# Substitutions in a nanobody against a flavin reductase-like protein

An aspartate on a helix, with a glutamate and a methionine about a turn away, marks the site where this nanobody meets its target. That target is a flavin reductase-like domain-containing protein from Micrococcales, possibly just one domain of it. All complexes here are modelled, and every binding outcome is a prediction drawn from those models rather than a measurement.

Target sequence: MTLNDEMVAPVHQQQLVSQEAFRGAMGAIPTPVSIVTTALGAPHGTTVSAFASLSLDPPMVLVSLQDNSDLLEMIRQTKRFGLNVLAYNQGDIAATFAQRGIDRFAQVDWQMDHGSPRLAGVASWTACRVADFVTAGDHVIVTGLVESAFDVDIAGLVYQHRRFGHFTPTEPAP

Starting nanobody: DVQLVESGGGLVQPGGSLRLSCAASESIVSKYMMAWYRQGPGEQRELVAVIFGDGSLYYADSVKGRFTISRDNAKNMVYLLMSNLRPEDTAVYYCNRDLDGPWGQGTQVTVSS

Modelled complex:
């Protein structure tokens, strides 16, 4: 019987796409832009594009947050978050909630709604109670039961190829 | 397993300034949100300012434009620079990493003519 002393390279280094190629592929996707918010004594929020509808019955969404973010840690305690899908004219708000060294919520109009901060003028609002946390890679997927929602008939903010844009229908509404 | 120590309080005239310091035992200041709270005589403890791990800030309306929170990661220090102090700012000031406690002894700030 022969002992096999082979070197095993990490799978992600040999079988996965480079970070550069991955970023290129993801940048080609037109993505919606949101501010995910919560409040634990203080309001906090970050710009997030990794969110989606998850379920109709019950009504649920998901958001993906970095595993080491304060927003995630606050949401673990509040068990609530707001999903503020930005309107086409809110690129400045998207930039504000990605900045360092400023009081983000001093820069915008907002109010508490179902326990989470709702920003003024958003295209869509969903107020969520946390259902589950799912660790995946360097992120945590937070699932939320939607307790309240509304939308406005306005184009949403879109991000693609490192540029802001907006949705333009190719066909008339029914 | 506490070990946030507040200092820098004192007696100051209205319109004056003070800088409070919060010494942390380890390098938690650069990774986690840090906050200042205060509790005035007969009042509930209130949040004053937050510096988040991503560098964003929050200030209570009562102190906006007058107080500045900052940190020095190399020294594991969080600061609260208080300017244009008013009698209403008289309180014991606490720093905390966990927005719900536990609380240390704090540092007394008294604003009096």

Numbering runs sequentially along each chain, not by an antibody scheme. At the start, the nanobody's Met33 in CDR1 lies against the target's Asp70 and Met74. CDR2 reaches the target's Ala42 to His44 and Arg100 to Arg104, while CDR3 touches its Leu40.

Each variant is built on and compared with the baseline, the best design so far. Substitutions are always in the nanobody, and they carry forward only when a variant becomes the baseline.

## S56Y and L57K

There is reason to expect that S56Y with L57K makes binding much weaker. In the baseline's CDR2, Ser56 rests on the target's Arg104. Leu57 packs along the target's Gly101, Ile102 and Asp103, with a backbone-to-backbone hydrogen bond to Ile102. The variant has no reliable pose. Added bulk or a charge replacing leucine could be responsible, but the effects cannot be separated.

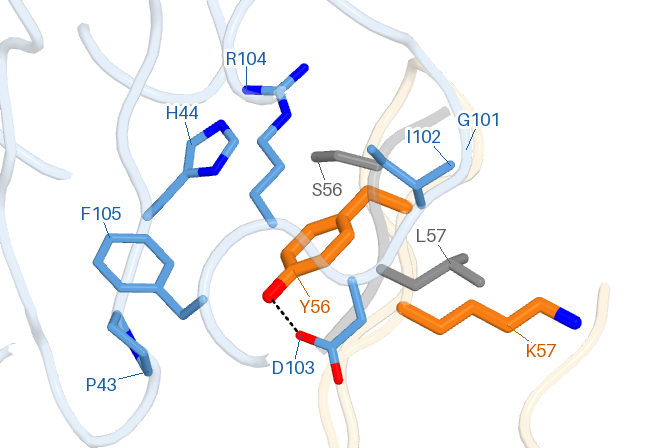
S56Y and L57K near the target's Gly101 to Arg104, with old side chains gray, new ones orange and target residues blue. Throughout, dashed lines are the polar contacts of just the one model drawn; the discussion ignores those that don't recur across predictions.

## Y58D

Predicted binding with Y58D worsens sharply. Tyr58 in CDR2 covers the target's Ala42 and Pro43, and with aspartate the model cannot place the nanobody convincingly. A short, charged side chain is probably a poor replacement for a ring on this nonpolar patch.

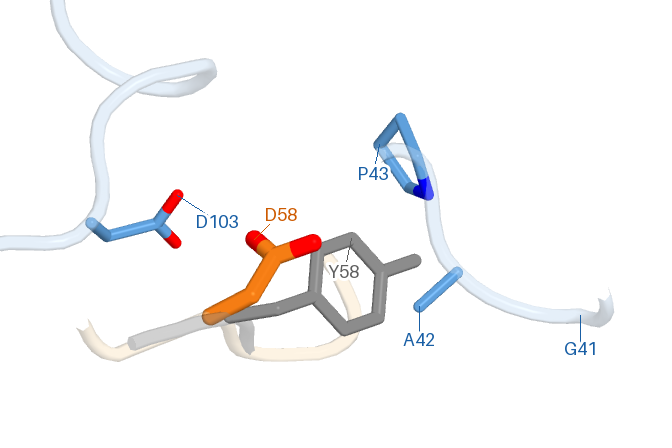
Y58D, laid onto the baseline pose, near the target's Ala42 and Pro43.

## M33R and S56W

The computed verdict on M33R with S56W is a large setback. Met33 normally packs on the target's Asp70 and Met74, and Ser56 on its Arg104. No dependable complex emerges. Arginine might seem suited to the acidic helix, but any benefit is unseen when it arrives together with a bulky tryptophan.

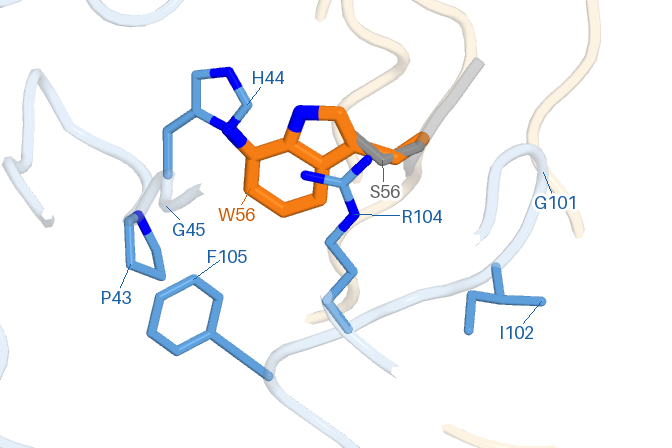
S56W near the target's His44, Ile102 and Arg104.

## Y59F and D98F

Y59F with D98F is expected to strengthen binding. In CDR2, Phe59 keeps tyrosine's packing and backbone hydrogen bond with the target's Asp103. In CDR3, Asp98 only grazes the target's Gln77, whereas Phe98 packs on Ala42 and Met74. That new nonpolar contact is a plausible explanation, though this pair alone cannot establish it.

Elsewhere, Met33 gains packing on the target's Glu73 but loses its backbone hydrogen bond to Asp70. The nanobody's Asp54 also comes close to the like-charged Asp70. This variant becomes the baseline.

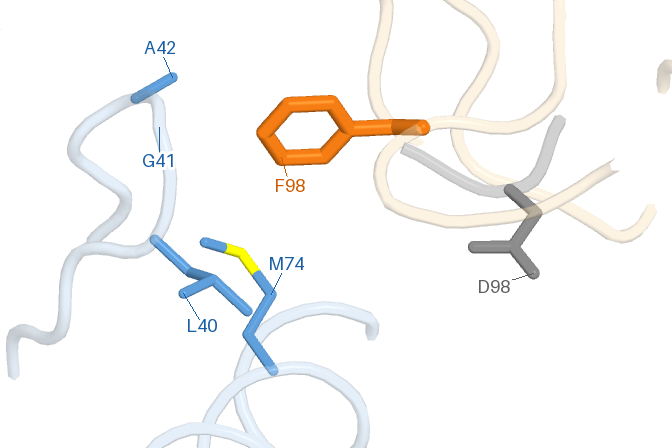
D98F, with the earlier nanobody laid onto the new pose, near the target's Ala42 and Met74.

## M33N and Y58V

Modelled binding with M33N and Y58V deteriorates greatly. Met33 spans the target's Asp70, Glu73 and Met74, and Tyr58 covers its Ala42 and Pro43. Both replacements are shorter, and the pose becomes uncertain. Lost packing at either position could account for this.

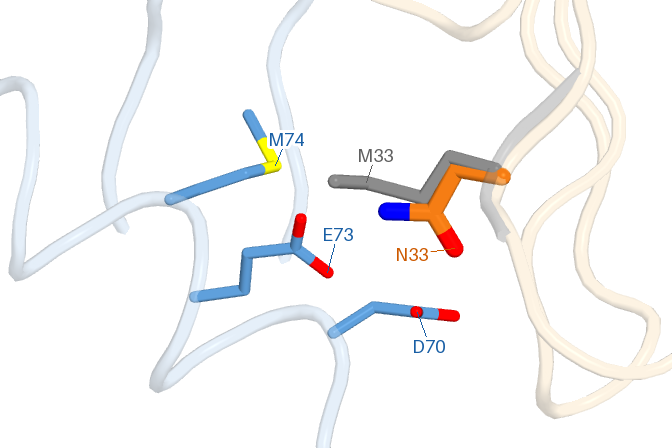
M33N, laid onto the baseline pose, near the target's Asp70, Glu73 and Met74.

## M33L and L57T

For M33L with L57T, the prediction is a major setback. The baseline's packing on the target's Asp70 helix and along Gly101 and Ile102 gives way to an unreliable model. Leucine preserves hydrophobicity at 33 but branches, while threonine is smaller and more polar than Leu57. Either may fit badly.

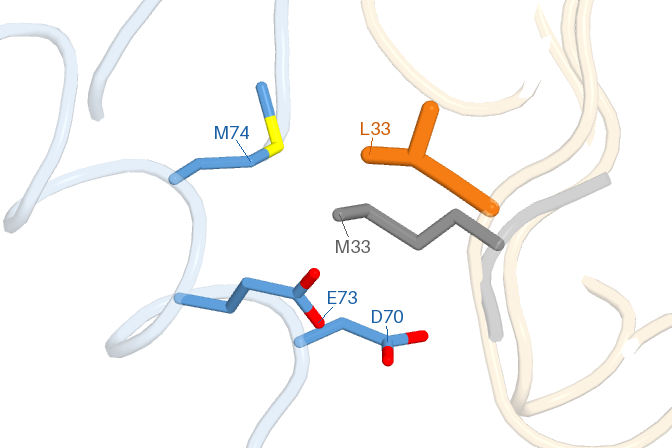
M33L beside the target's Asp70, Glu73 and Met74.

## L99Q

There is reason to expect that L99Q makes binding stronger. Leu99 in CDR3 simply packs on the target's Leu40. Gln99 keeps that contact and adds a hydrogen bond to the Leu40 backbone, although the nanobody's framework Leu47 loses touch with the target's Ala42. The amide probably helps because loops can expose backbone groups even at hydrophobic residues. L99Q joins the baseline.

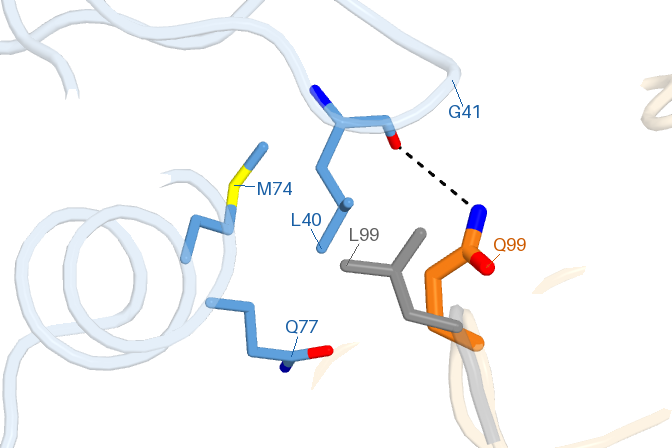
L99Q near the target's Leu40 and Gly41.

## D54Y and S56L

Binding with D54Y and S56L is predicted to fall steeply. Asp54 in CDR2 forms a salt bridge with the target's Arg104 and a backbone hydrogen bond to Arg100, while Ser56 packs on Arg104. The variant yields no trustworthy pose. Tyrosine removes the charge clash with the target's Asp70 but also sacrifices the salt bridge, and leucine may add crowding.

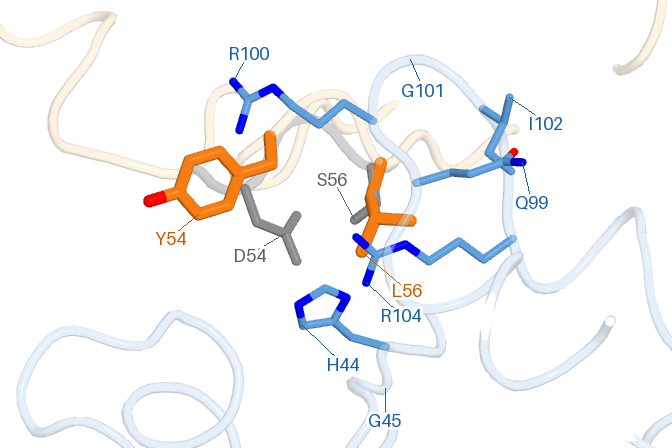
D54Y and S56L, laid onto the baseline pose, near the target's Arg100 and Arg104.

## Y58K and R97L

The modelled result for Y58K with R97L is a severe setback. Lysine replaces the ring on the target's Ala42 and Pro43, and leucine replaces a CDR3 arginine that only brushes its Glu73. No convincing complex forms in the model. This fits the earlier losses without Tyr58, though R97L may contribute.

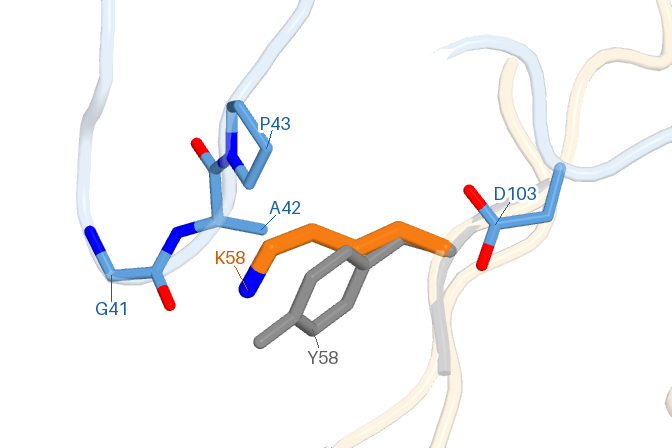
Y58K, laid onto the baseline pose, near the target's Ala42 and Pro43.

## M33V

M33V is expected to weaken binding greatly. Val33 still packs on the target's Asp70, but methionine's contacts with Glu73 and Met74 disappear. Valine appears too short to reach along the helix.

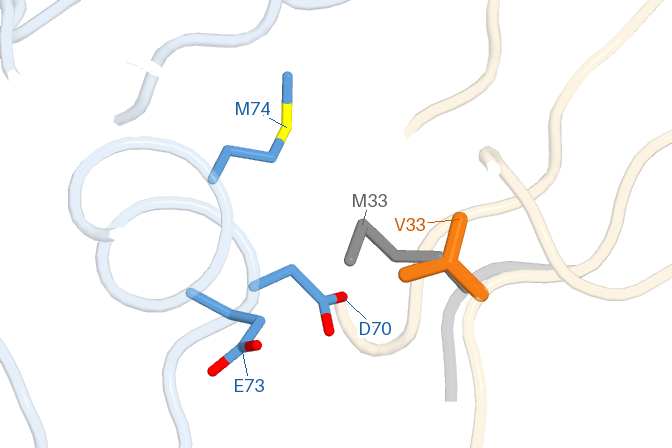
M33V beside the target's Asp70, Glu73 and Met74.

## M33Y

Computed binding with M33Y worsens markedly. Tyr33 packs on the target's Asp70 and Glu73 and regains the backbone hydrogen bond to Asp70, yet it misses Met74. Gln99 also loses its hydrogen bond to the target's Leu40. Valine and tyrosine both forfeit Met74, suggesting that methionine's flexible shape matters more than size alone.

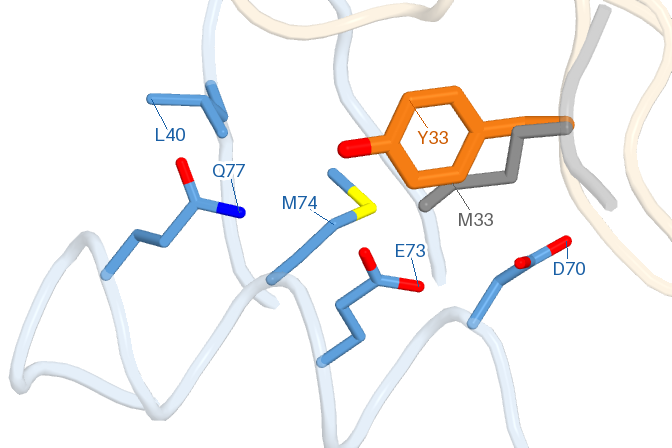
M33Y near the target's Asp70, Glu73, Met74 and Leu40.

## L57M

The prediction for L57M is a neutral change. Met57 retains packing on the target's Gly101 and Ile102 and the backbone bond to Ile102, but drops Asp103. Meanwhile, the nanobody's Leu47 regains the target's Ala42, and its Phe52 loses Met74. A similar nonpolar chain seems tolerated here, and the baseline keeps leucine.

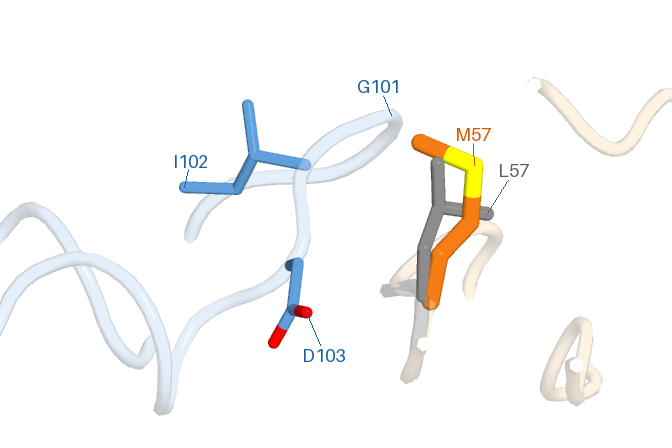
L57M along the target's Gly101, Ile102 and Asp103.

## F52M and F59L

There is reason to expect that F52M with F59L makes binding far weaker. In CDR2, Phe52 spans the target's His44, Asp70 and Met74, while Phe59 lies on Asp103. Without these rings, the model finds no secure placement. Phe52's central position makes its loss a plausible cause, but it is not tested alone.

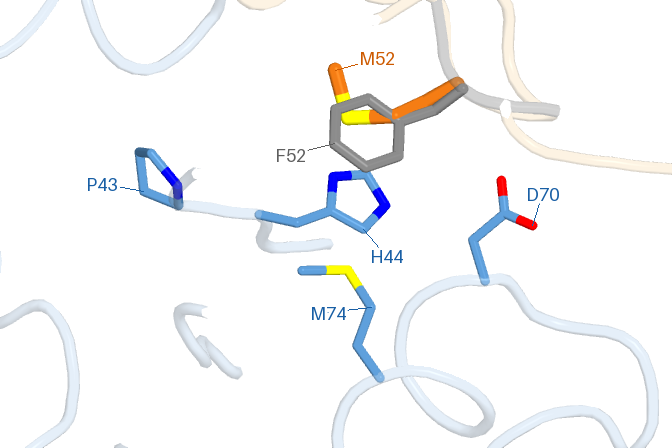
F52M, laid onto the baseline pose, near the target's His44, Asp70 and Met74.

## F59Y

Predicted binding with F59Y holds about level. Either ring packs on the target's Asp103 and preserves the backbone hydrogen bond, so the baseline keeps phenylalanine. This reversal suggests that D98F supplied the earlier gain when paired with Y59F.

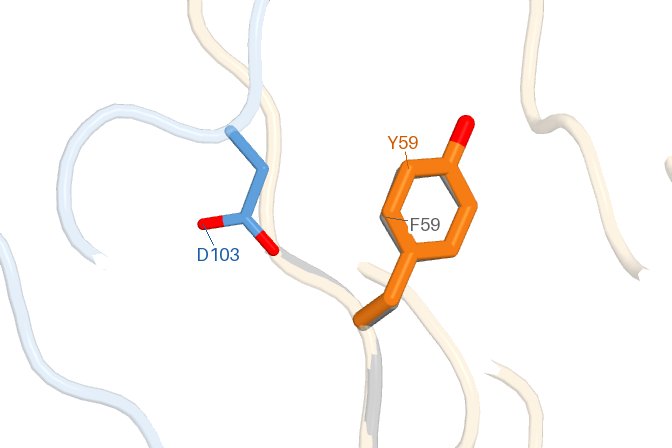
F59Y beside the target's Asp103.

## G53R and F59M

The computed verdict on G53R with F59M is an improvement. Gly53 in CDR2 offers only a backbone hydrogen bond to the target's Asp70. Arg53 keeps it, packs on Asp70, forms salt bridges with Asp70 and Glu73, and hydrogen-bonds to the Asn68 backbone.

Met59 loses packing on the target's Asp103 but retains the backbone bond, and the nanobody's framework Lys64 gains a salt bridge to Asp103. Better charge pairing probably helps, although neither substitution is isolated. Both enter the baseline.

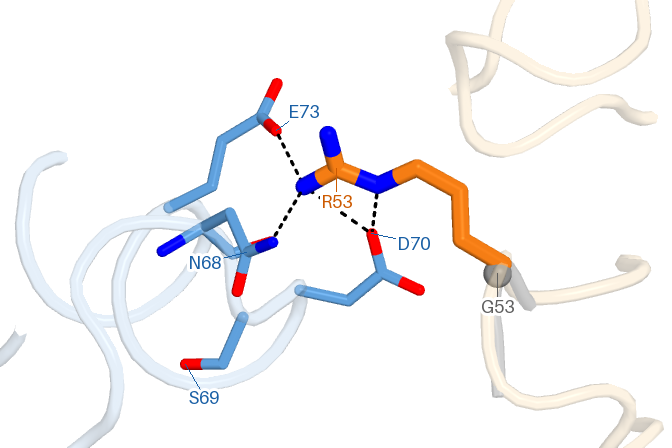
G53R near the target's Asn68, Asp70 and Glu73.

## The resulting design

The best design carries G53R, Y59M, D98F and L99Q. It has a confidently modelled interface and is predicted to bind far better than the starting nanobody. In this last model, Phe98 packs on the target's Leu40 and Ala42, while Gln99 touches Leu40 without the earlier hydrogen bond.

Final nanobody: DVQLVESGGGLVQPGGSLRLSCAASESIVSKYMMAWYRQGPGEQRELVAVIFRDGSLYMADSVKGRFTISRDNAKNMVYLLMSNLRPEDTAVYYCNRFQDGPWGQGTQVTVSS

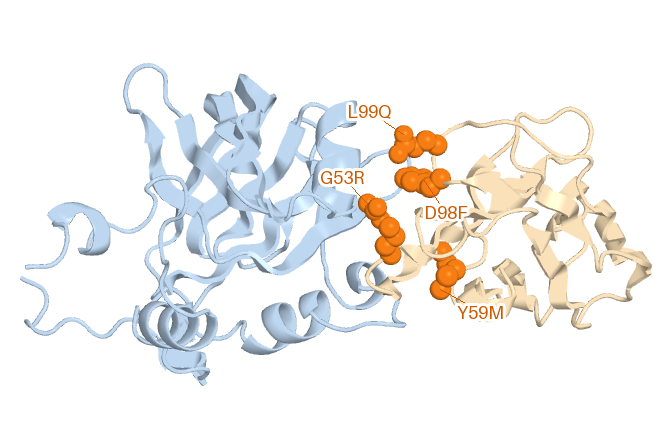
The final complex, with the target pale blue, the nanobody pale orange and side chains that differ from the start shown as orange spheres.

## What this target wants from a binder

At the target's Asp70 helix, the predictions favor a flexible Met33 that reaches Met74, beside a design's aromatic Phe52 and positively charged Arg53. Around the target's Leu40 to Pro43, they favor rings at nanobody positions 58 and 98 and glutamine at 99.

Along the target's Arg100 to Arg104, the favored designs preserve CDR2's backbone hydrogen bonds, an acidic Asp54, a small Ser56 and a nonpolar leucine or methionine at 57. Position 59 accepts tyrosine or phenylalanine, and methionine at least alongside Arg53.

The predictions argue most directly against valine or tyrosine at 33 and aspartate at 58. Enlarging Ser56 or replacing Phe52 or Asp54 also looks risky, though that evidence comes only from paired substitutions.